# Side-chain requirements of a minibinder against a PPC domain-containing protein

The target is a PPC domain-containing protein from Bacteroidota.

Target sequence: MVVVRLKQHTDLLGGLKEAVQKEQIDNAVILSGIGSLTSYHLHVVDNNTFPTENVFFKDSIPVDLTSVNGYVFNGKVHAHINISDENMAIGGHLEPGSSVFTFAIITIGVFNDEINLNRFDDKYWK

Starting minibinder: SVTRAEVYRSLTPEGQPKFLALLAELRADPDPNSEPRIDPDDDDPNRYSVSVTTDDPFFYIDADGEIYPVDLEILRARR

The two are predicted to dock like this:
Amino acid sequence: MVVVRLKQHTDLLGGLKEAVQKEQIDNAVILSGIGSLTSYHLHVVDNNTFPTENVFFKDSIPVDLTSVNGYVFNGKVHAHINISDENMAIGGHLEPGSSVFTFAIITIGVFNDEINLNRFDDKYWK
Amino acid sequence: SVTRAEVYRSLTPEGQPKFLALLAELRADPDPNSEPRIDPDDDDPNRYSVSVTTDDPFFYIDADGEIYPVDLEILRARR
Repeated sequence: MVVVRLKQHTDLLGGLKEAVQKEQIDNAVILSGIGSLTSYHLHVVDNNTFPTENVFFKDSIPVDLTSVNGYVFNGKVHAHINISDENMAIGGHLEPGSSVFTFAIITIGVFNDEINLNRFDDKYWK
Repeated sequence: SVTRAEVYRSLTPEGQPKFLALLAELRADPDPNSEPRIDPDDDDPNRYSVSVTTDDPFFYIDADGEIYPVDLEILRARR
């Protein structure tokens, strides 16, 4: 089990990647994540065909980070987030450019070598 | 890892001067003898991670020269 606290100005995705590298995590699940941000950047899928197309949402406004969910696939972070303020809540695939305001705290459950998520992020795997 | 020349050539014309400015800043303070280590990002071929051998923060830079700083604490369970 790994608990990560991201400090003010840290990039949320960049911080998760750094934690994964420092702890040499190969396969894992993000169990919980909360915090606050000064900006967000995320995308959602925009079509039902391959190749996929994405719509991006980005703004520099104060929001709460109400969830961080995802996996680490062979060292690669794949995270989805939800953010909200007094007027809206949106969620999607985490992009660089989501900057921490107060803190973000993420708990990561690390799998042992009996669990290998290789190819689980492959969109073309049948 | 990759060389600085390889990174420079892979950036957009907008990103190239920002990358040079970043390298100059890292060398000027606090340890001018430290050489930044630069590695390609596993997820995005247009992005690099930059680290220094001292306690300086870790960050990412993309092809347009945007900088994504990283500062964190880690607590791990006992084995």

All structures and effects on binding described here are computed rather than measured.

## The fourth strand and the acidic loop

The first trial introduces E73S, which makes for a worse predicted binder. In the binder's fourth strand, E73 forms a backbone hydrogen bond with target R5, and both packs against and forms a salt bridge with target K7. Serine lacks that reach and charge, which may explain why the variant cannot be placed confidently. Only improvements are carried forward, so the starting sequence remains the working design.

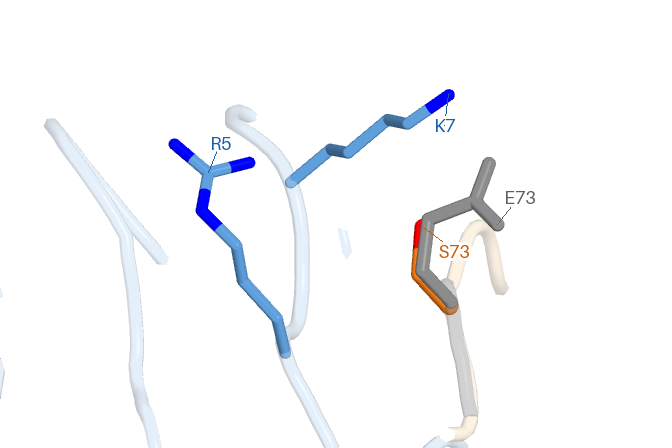
E73S beside target R5 and K7, with the old side chain gray, the new one orange and target residues blue. Only one of the repeated predictions is pictured each time, with dashes for its possible hydrogen bonds; the text follows the consensus of the predictions, so the two can differ.

Together, E14R and D43Y in the binder are expected to lower affinity. E14 has no stable contact with the target, whereas loop residue D43 pairs with the charge of target K17 and rests against K76. Losing that acid is a plausible cause, but the variant's pose is uncertain and neither mutation is tested alone.

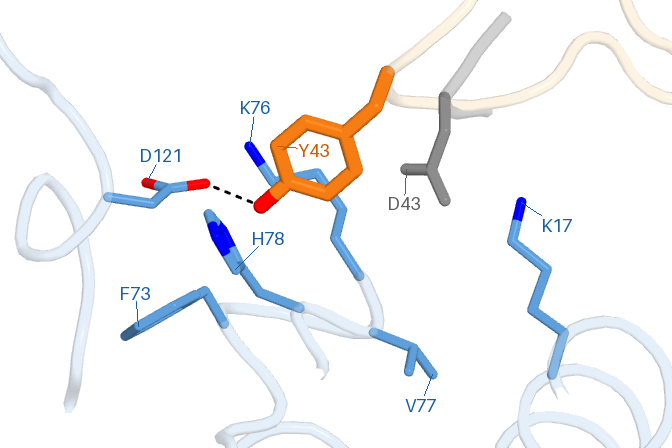
D43Y among target residues K17, F73, K76 and H78.

Once E73M is in the sequence, predicted affinity is lower. Methionine is long enough to lie along target K7 but cannot complement its charge. No reliable complex emerges, suggesting that length alone does not replace glutamate.

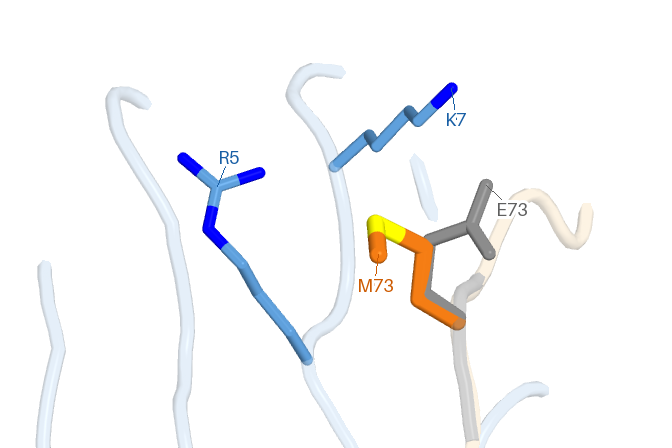
E73M with target R5 and K7.

For L75R with R76Y, the binding outlook is likely negative. Binder L75 hydrogen-bonds to target V3 through the backbone, and R76 forms a salt bridge with target E23. Tyrosine cannot supply that charge pairing, although without a trustworthy pose either mutation could be responsible.

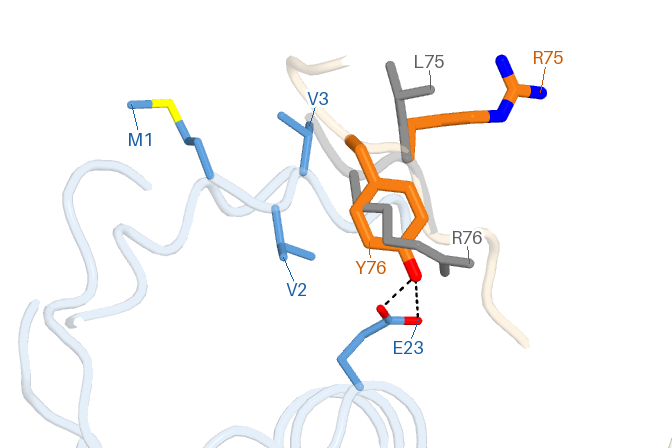
L75R and R76Y near target M1, V2, V3 and E23.

Combining R47N with L72E makes for a worse predicted binder. R47, in the binder's second strand, touches target P96 and lies near the like-charged K17, while L72 nestles among target V4, L6, G15 and E18. Burying a carboxylate there, beside another acid, is probably costly, but the binding mode is unresolved and R47N may contribute.

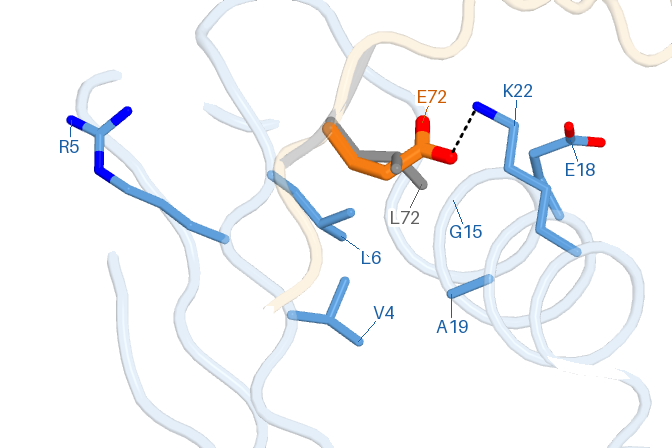
L72E surrounded by target V4, L6, G15, E18 and A19.

F58H and E73L together are expected to leave affinity intact, and are not retained. Position 58, in the binder's third strand, loses contact with target E18, and L73 keeps its backbone bond to R5 but releases K7. Binder R76 meanwhile gains packing against target V2 and a hydrogen bond to the E23 backbone, which may compensate. The salt bridge from position 73 thus appears dispensable in at least one context.

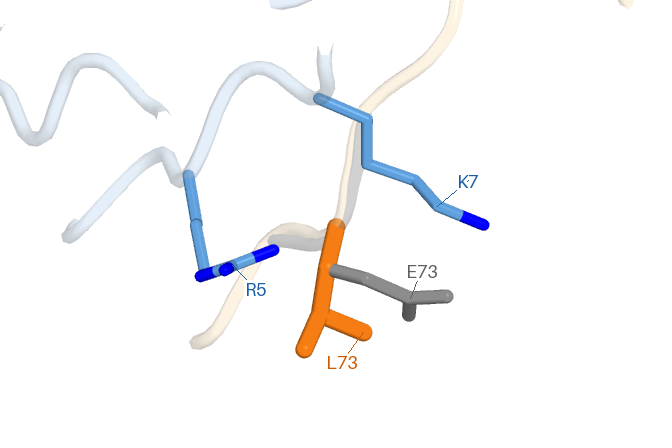
E73L next to target R5 and K7.

With L72R and E73Q in the sequence, predicted affinity is lower. Arginine brings a long, charged side chain to the patch around target V4 and L6, while glutamine removes the charge facing K7. Either could account for the lack of a dependable pose.

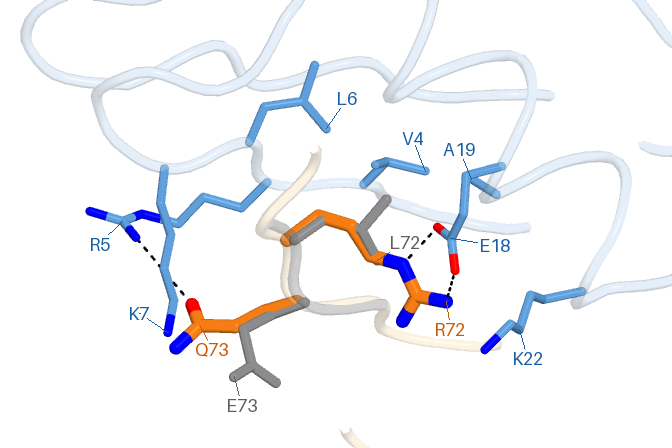
L72R and E73Q opposite target V4, R5, L6, K7 and E18.

The binding outlook for I74P is likely negative. Binder I74 leans against A19, K22 and E23 of the target helix, and its neighbours on both sides bond to the target's backbone. Proline probably reduces this packing and distorts the strand, though the variant's placement is too uncertain to show it.

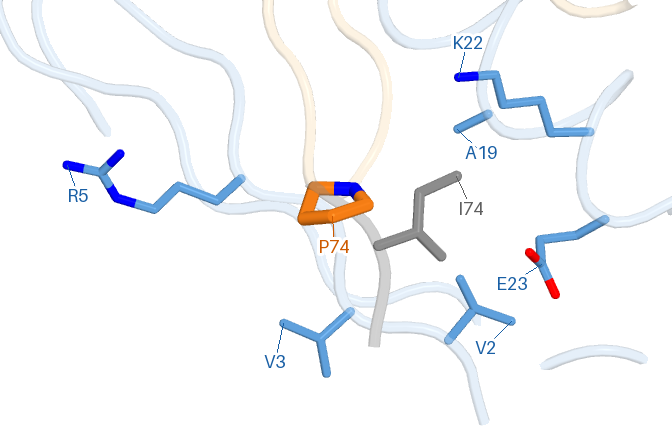
I74P laid onto the earlier design's pose, near target V3, A19, K22 and E23.

## The helix-facing surface and the strand pairing

Against the target, F58V makes for a better predicted binder and enters the working design. Valine still touches target E18, while binder Y60 gains a hydrogen bond to E18 and binder V70 reaches target T10. The smaller, strand-favouring side chain may let its neighbours settle more closely while preserving the contact that histidine loses.

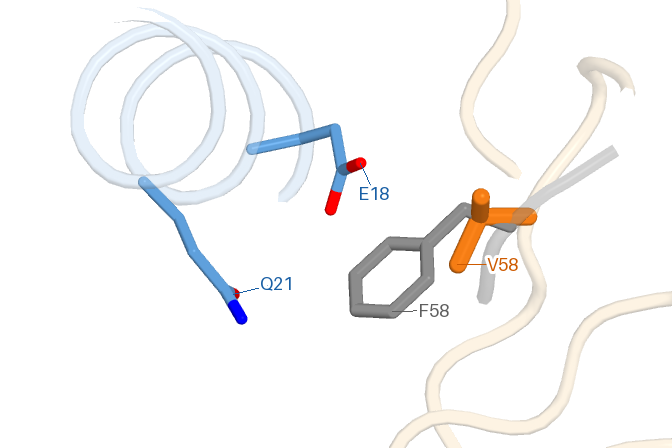
F58V facing target E18 and Q21.

D71N with L72V is expected to lower affinity sharply. Binder D71 engages target K7 through backbone pairing, packing and a salt bridge, and also hydrogen-bonds to T10. Asparagine removes the charge, and valine reaches less far than leucine towards target V4, L6 and A19. No convincing complex results, and the two effects cannot be separated.

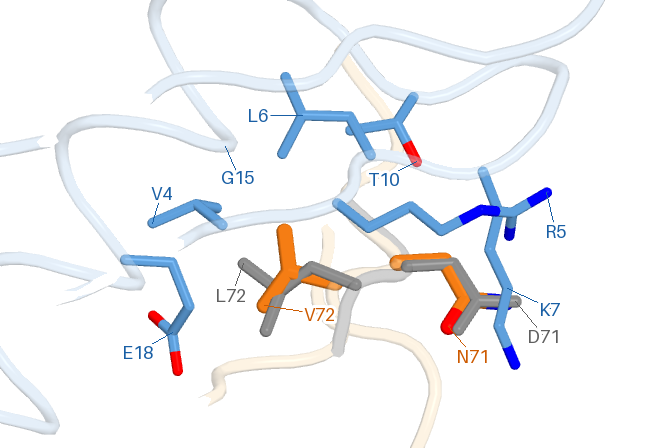
D71N and L72V beside target V4, L6, K7 and T10.

Once R76Y and A77F are in the sequence, predicted affinity is far lower. Tyrosine again forfeits the salt bridge to target E23, and phenylalanine adds bulk just beyond the strand, where alanine packs against target M1 and bonds to its backbone. Either might unsettle this end of the interface, but the model offers no firm pose.

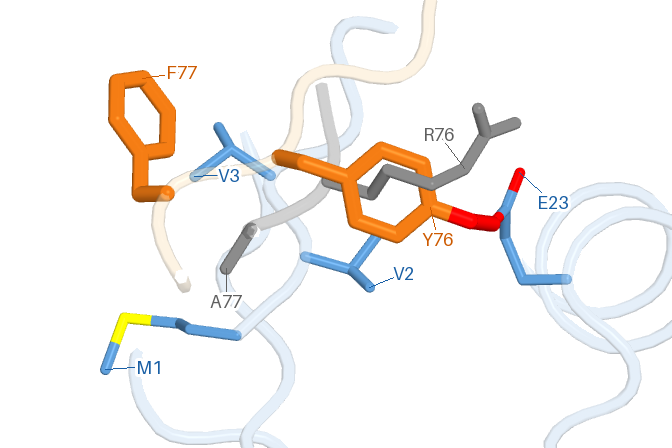
R76Y and A77F near target M1, V2, V3 and E23.

For V70A, the predicted binding outlook is strongly negative. Binder V70 fits against target T10, G14, G15 and E18. Because the glycines have no side chains, the binder must supply the packing volume, and alanine is probably too small. The variant finds no well-defined position on the target.

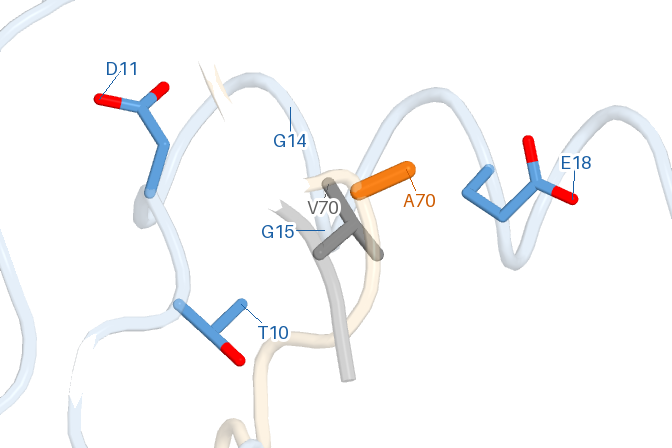
V70A laid onto the earlier design's pose, against target T10, G14, G15 and E18.

L72I makes for an essentially unchanged predicted binder and is set aside. Isoleucine meets target V4, L6, G15, E18 and A19 just as leucine does, although binder V70 loses touch with T10. The patch seems to accept either shape of this hydrophobic volume.

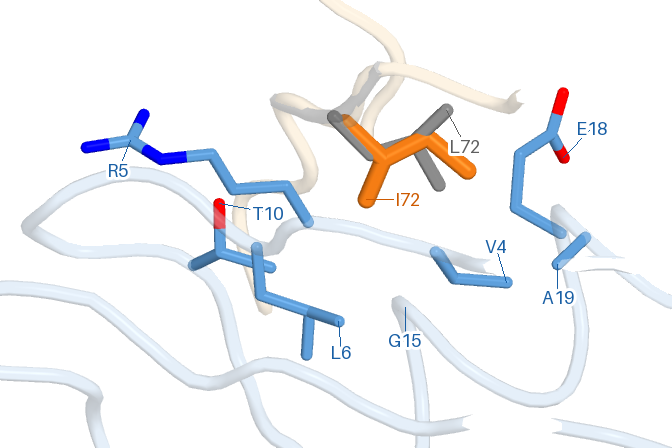
L72I among target V4, L6, G15, E18 and A19.

E73V in the binder is expected to lower affinity. Valine suits a strand but cannot reproduce glutamate's salt bridge to target K7, and the complex becomes uncertain. With serine and methionine, it suggests a preference for the acid, qualified by the tolerance of leucine alongside F58H.

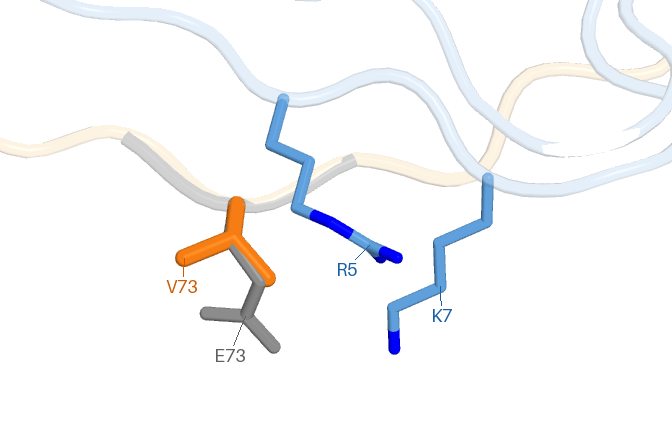
E73V opposite target R5 and K7.

## The loops, second strand and periphery

With D42I and L72I in the sequence, predicted affinity is higher, and both join the working design. Loop residue D42 has no persistent target contact, whereas I42 lies against target G75. I72 keeps leucine's partners, binder R47 regains contact with target P96, and V70 again loses T10. Since L72I alone is neutral, the gain probably comes from the new hydrophobic contact at position 42, though the mutations could cooperate.

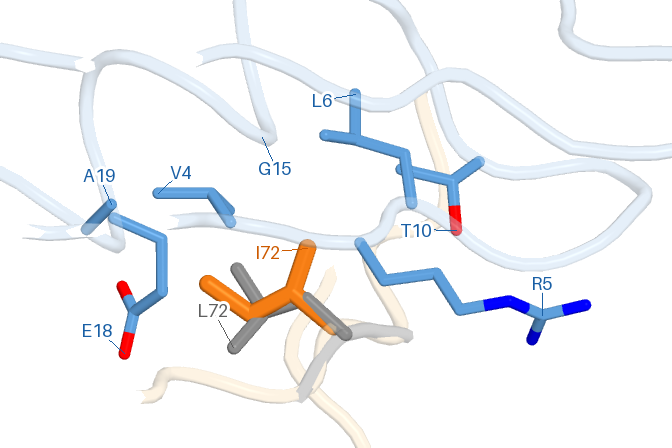
L72I with target V4, L6, T10, G15, E18 and A19.

The predicted binding outlook for A77L is strongly negative. Leucine preserves alanine's backbone bond to target M1 and adds packing against it, while binder I42 loses target G75. These modest changes do not readily explain so large a decline.

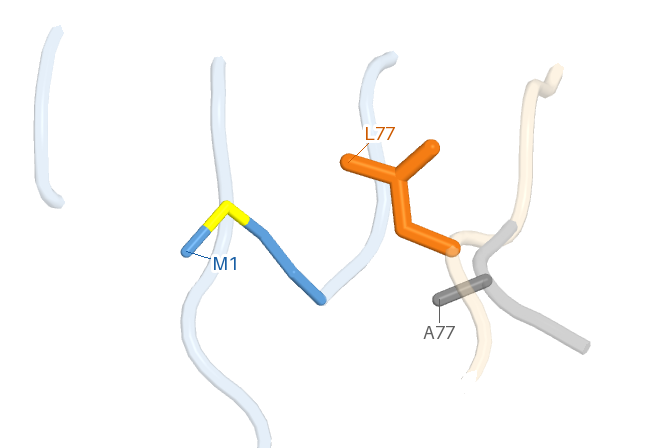
A77L beside target M1.

R47W leaves the predicted binder about as good as before and is not kept. Tryptophan removes a positive charge near target K17 and packs against G14, K17 and P96, where arginine packs only on P96. The contacts do not explain the lack of benefit, although accommodating the large ring may carry a cost.

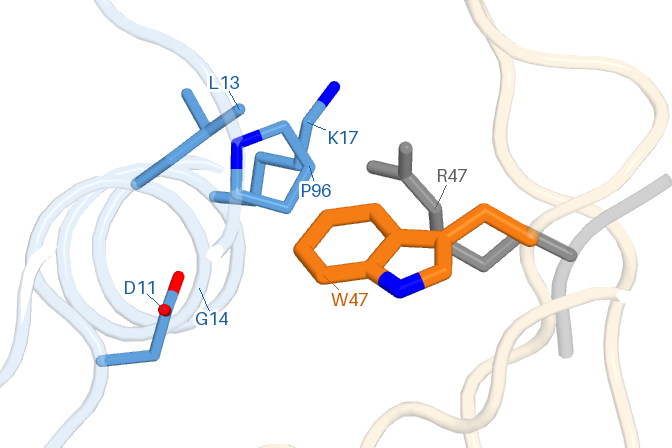
R47W among target D11, L13, G14, K17 and P96.

R47M is expected to raise affinity and is carried forward. Methionine keeps the contact with target P96 without placing a like charge beside K17. Binder Y60 now packs against K17, while binder D43 loses its salt bridge to it. Because tryptophan also removes the charge, the advantage may depend on relieving repulsion with a slimmer, more flexible side chain.

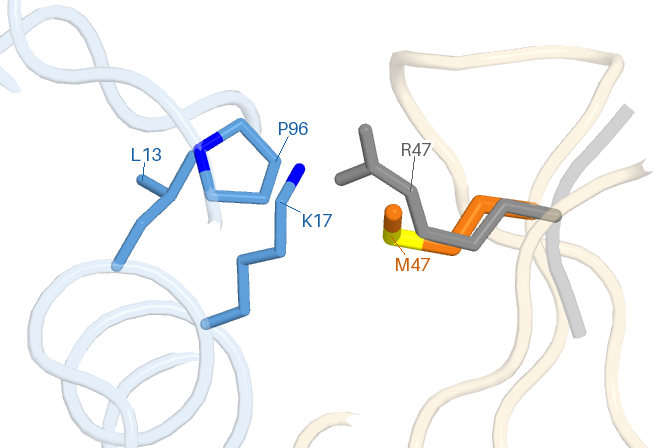
R47M near target L13, K17 and P96.

Once Q16R is in the sequence, predicted affinity is about the same, and the mutation is dropped. Neither glutamine nor arginine at this site in the binder's second helix makes lasting contact with the target.

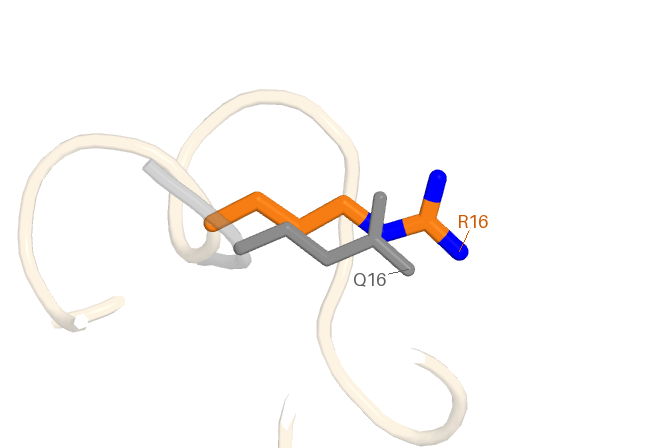
Q16R, with no target residue close enough to be drawn.

## The interface as a whole

The best design carries D42I, R47M, F58V and L72I. It has a confidently modelled interface and is predicted to be a far better binder than the starting sequence.

Final minibinder: SVTRAEVYRSLTPEGQPKFLALLAELRADPDPNSEPRIDPDIDDPNMYSVSVTTDDPVFYIDADGEIYPVDIEILRARR

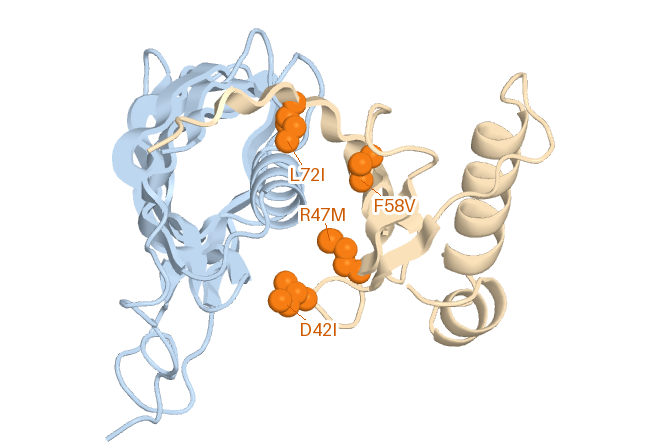
The final complex, with the target pale blue, the binder pale orange and side chains that differ from the start as orange spheres.

The predictions favour a binder whose residues 69 to 77 run along the target, pairing backbones with D11, K7, R5, V3 and M1. Hydrophobic side chains on this strand face the target helix: valine at 70, leucine or isoleucine at 72, and isoleucine at 74. Acids at binder positions 71 and 73 complement target K7, and arginine at 76 complements target E23, although only position 73 among these is tested alone.

Around this strand, the models prefer valine at binder position 58 beside target E18, isoleucine at 42 against G75 and K76, and methionine at 47 on P96. Binder Y60 and Y68 add packing and D41 pairs with target K17, but none of these is varied.

The predictions argue against shrinking V70, placing proline at 74, adding bulk at 77 or removing the acid at 73 on its own. Charged residues at 72 also look unfavourable, though that evidence comes only from paired mutations.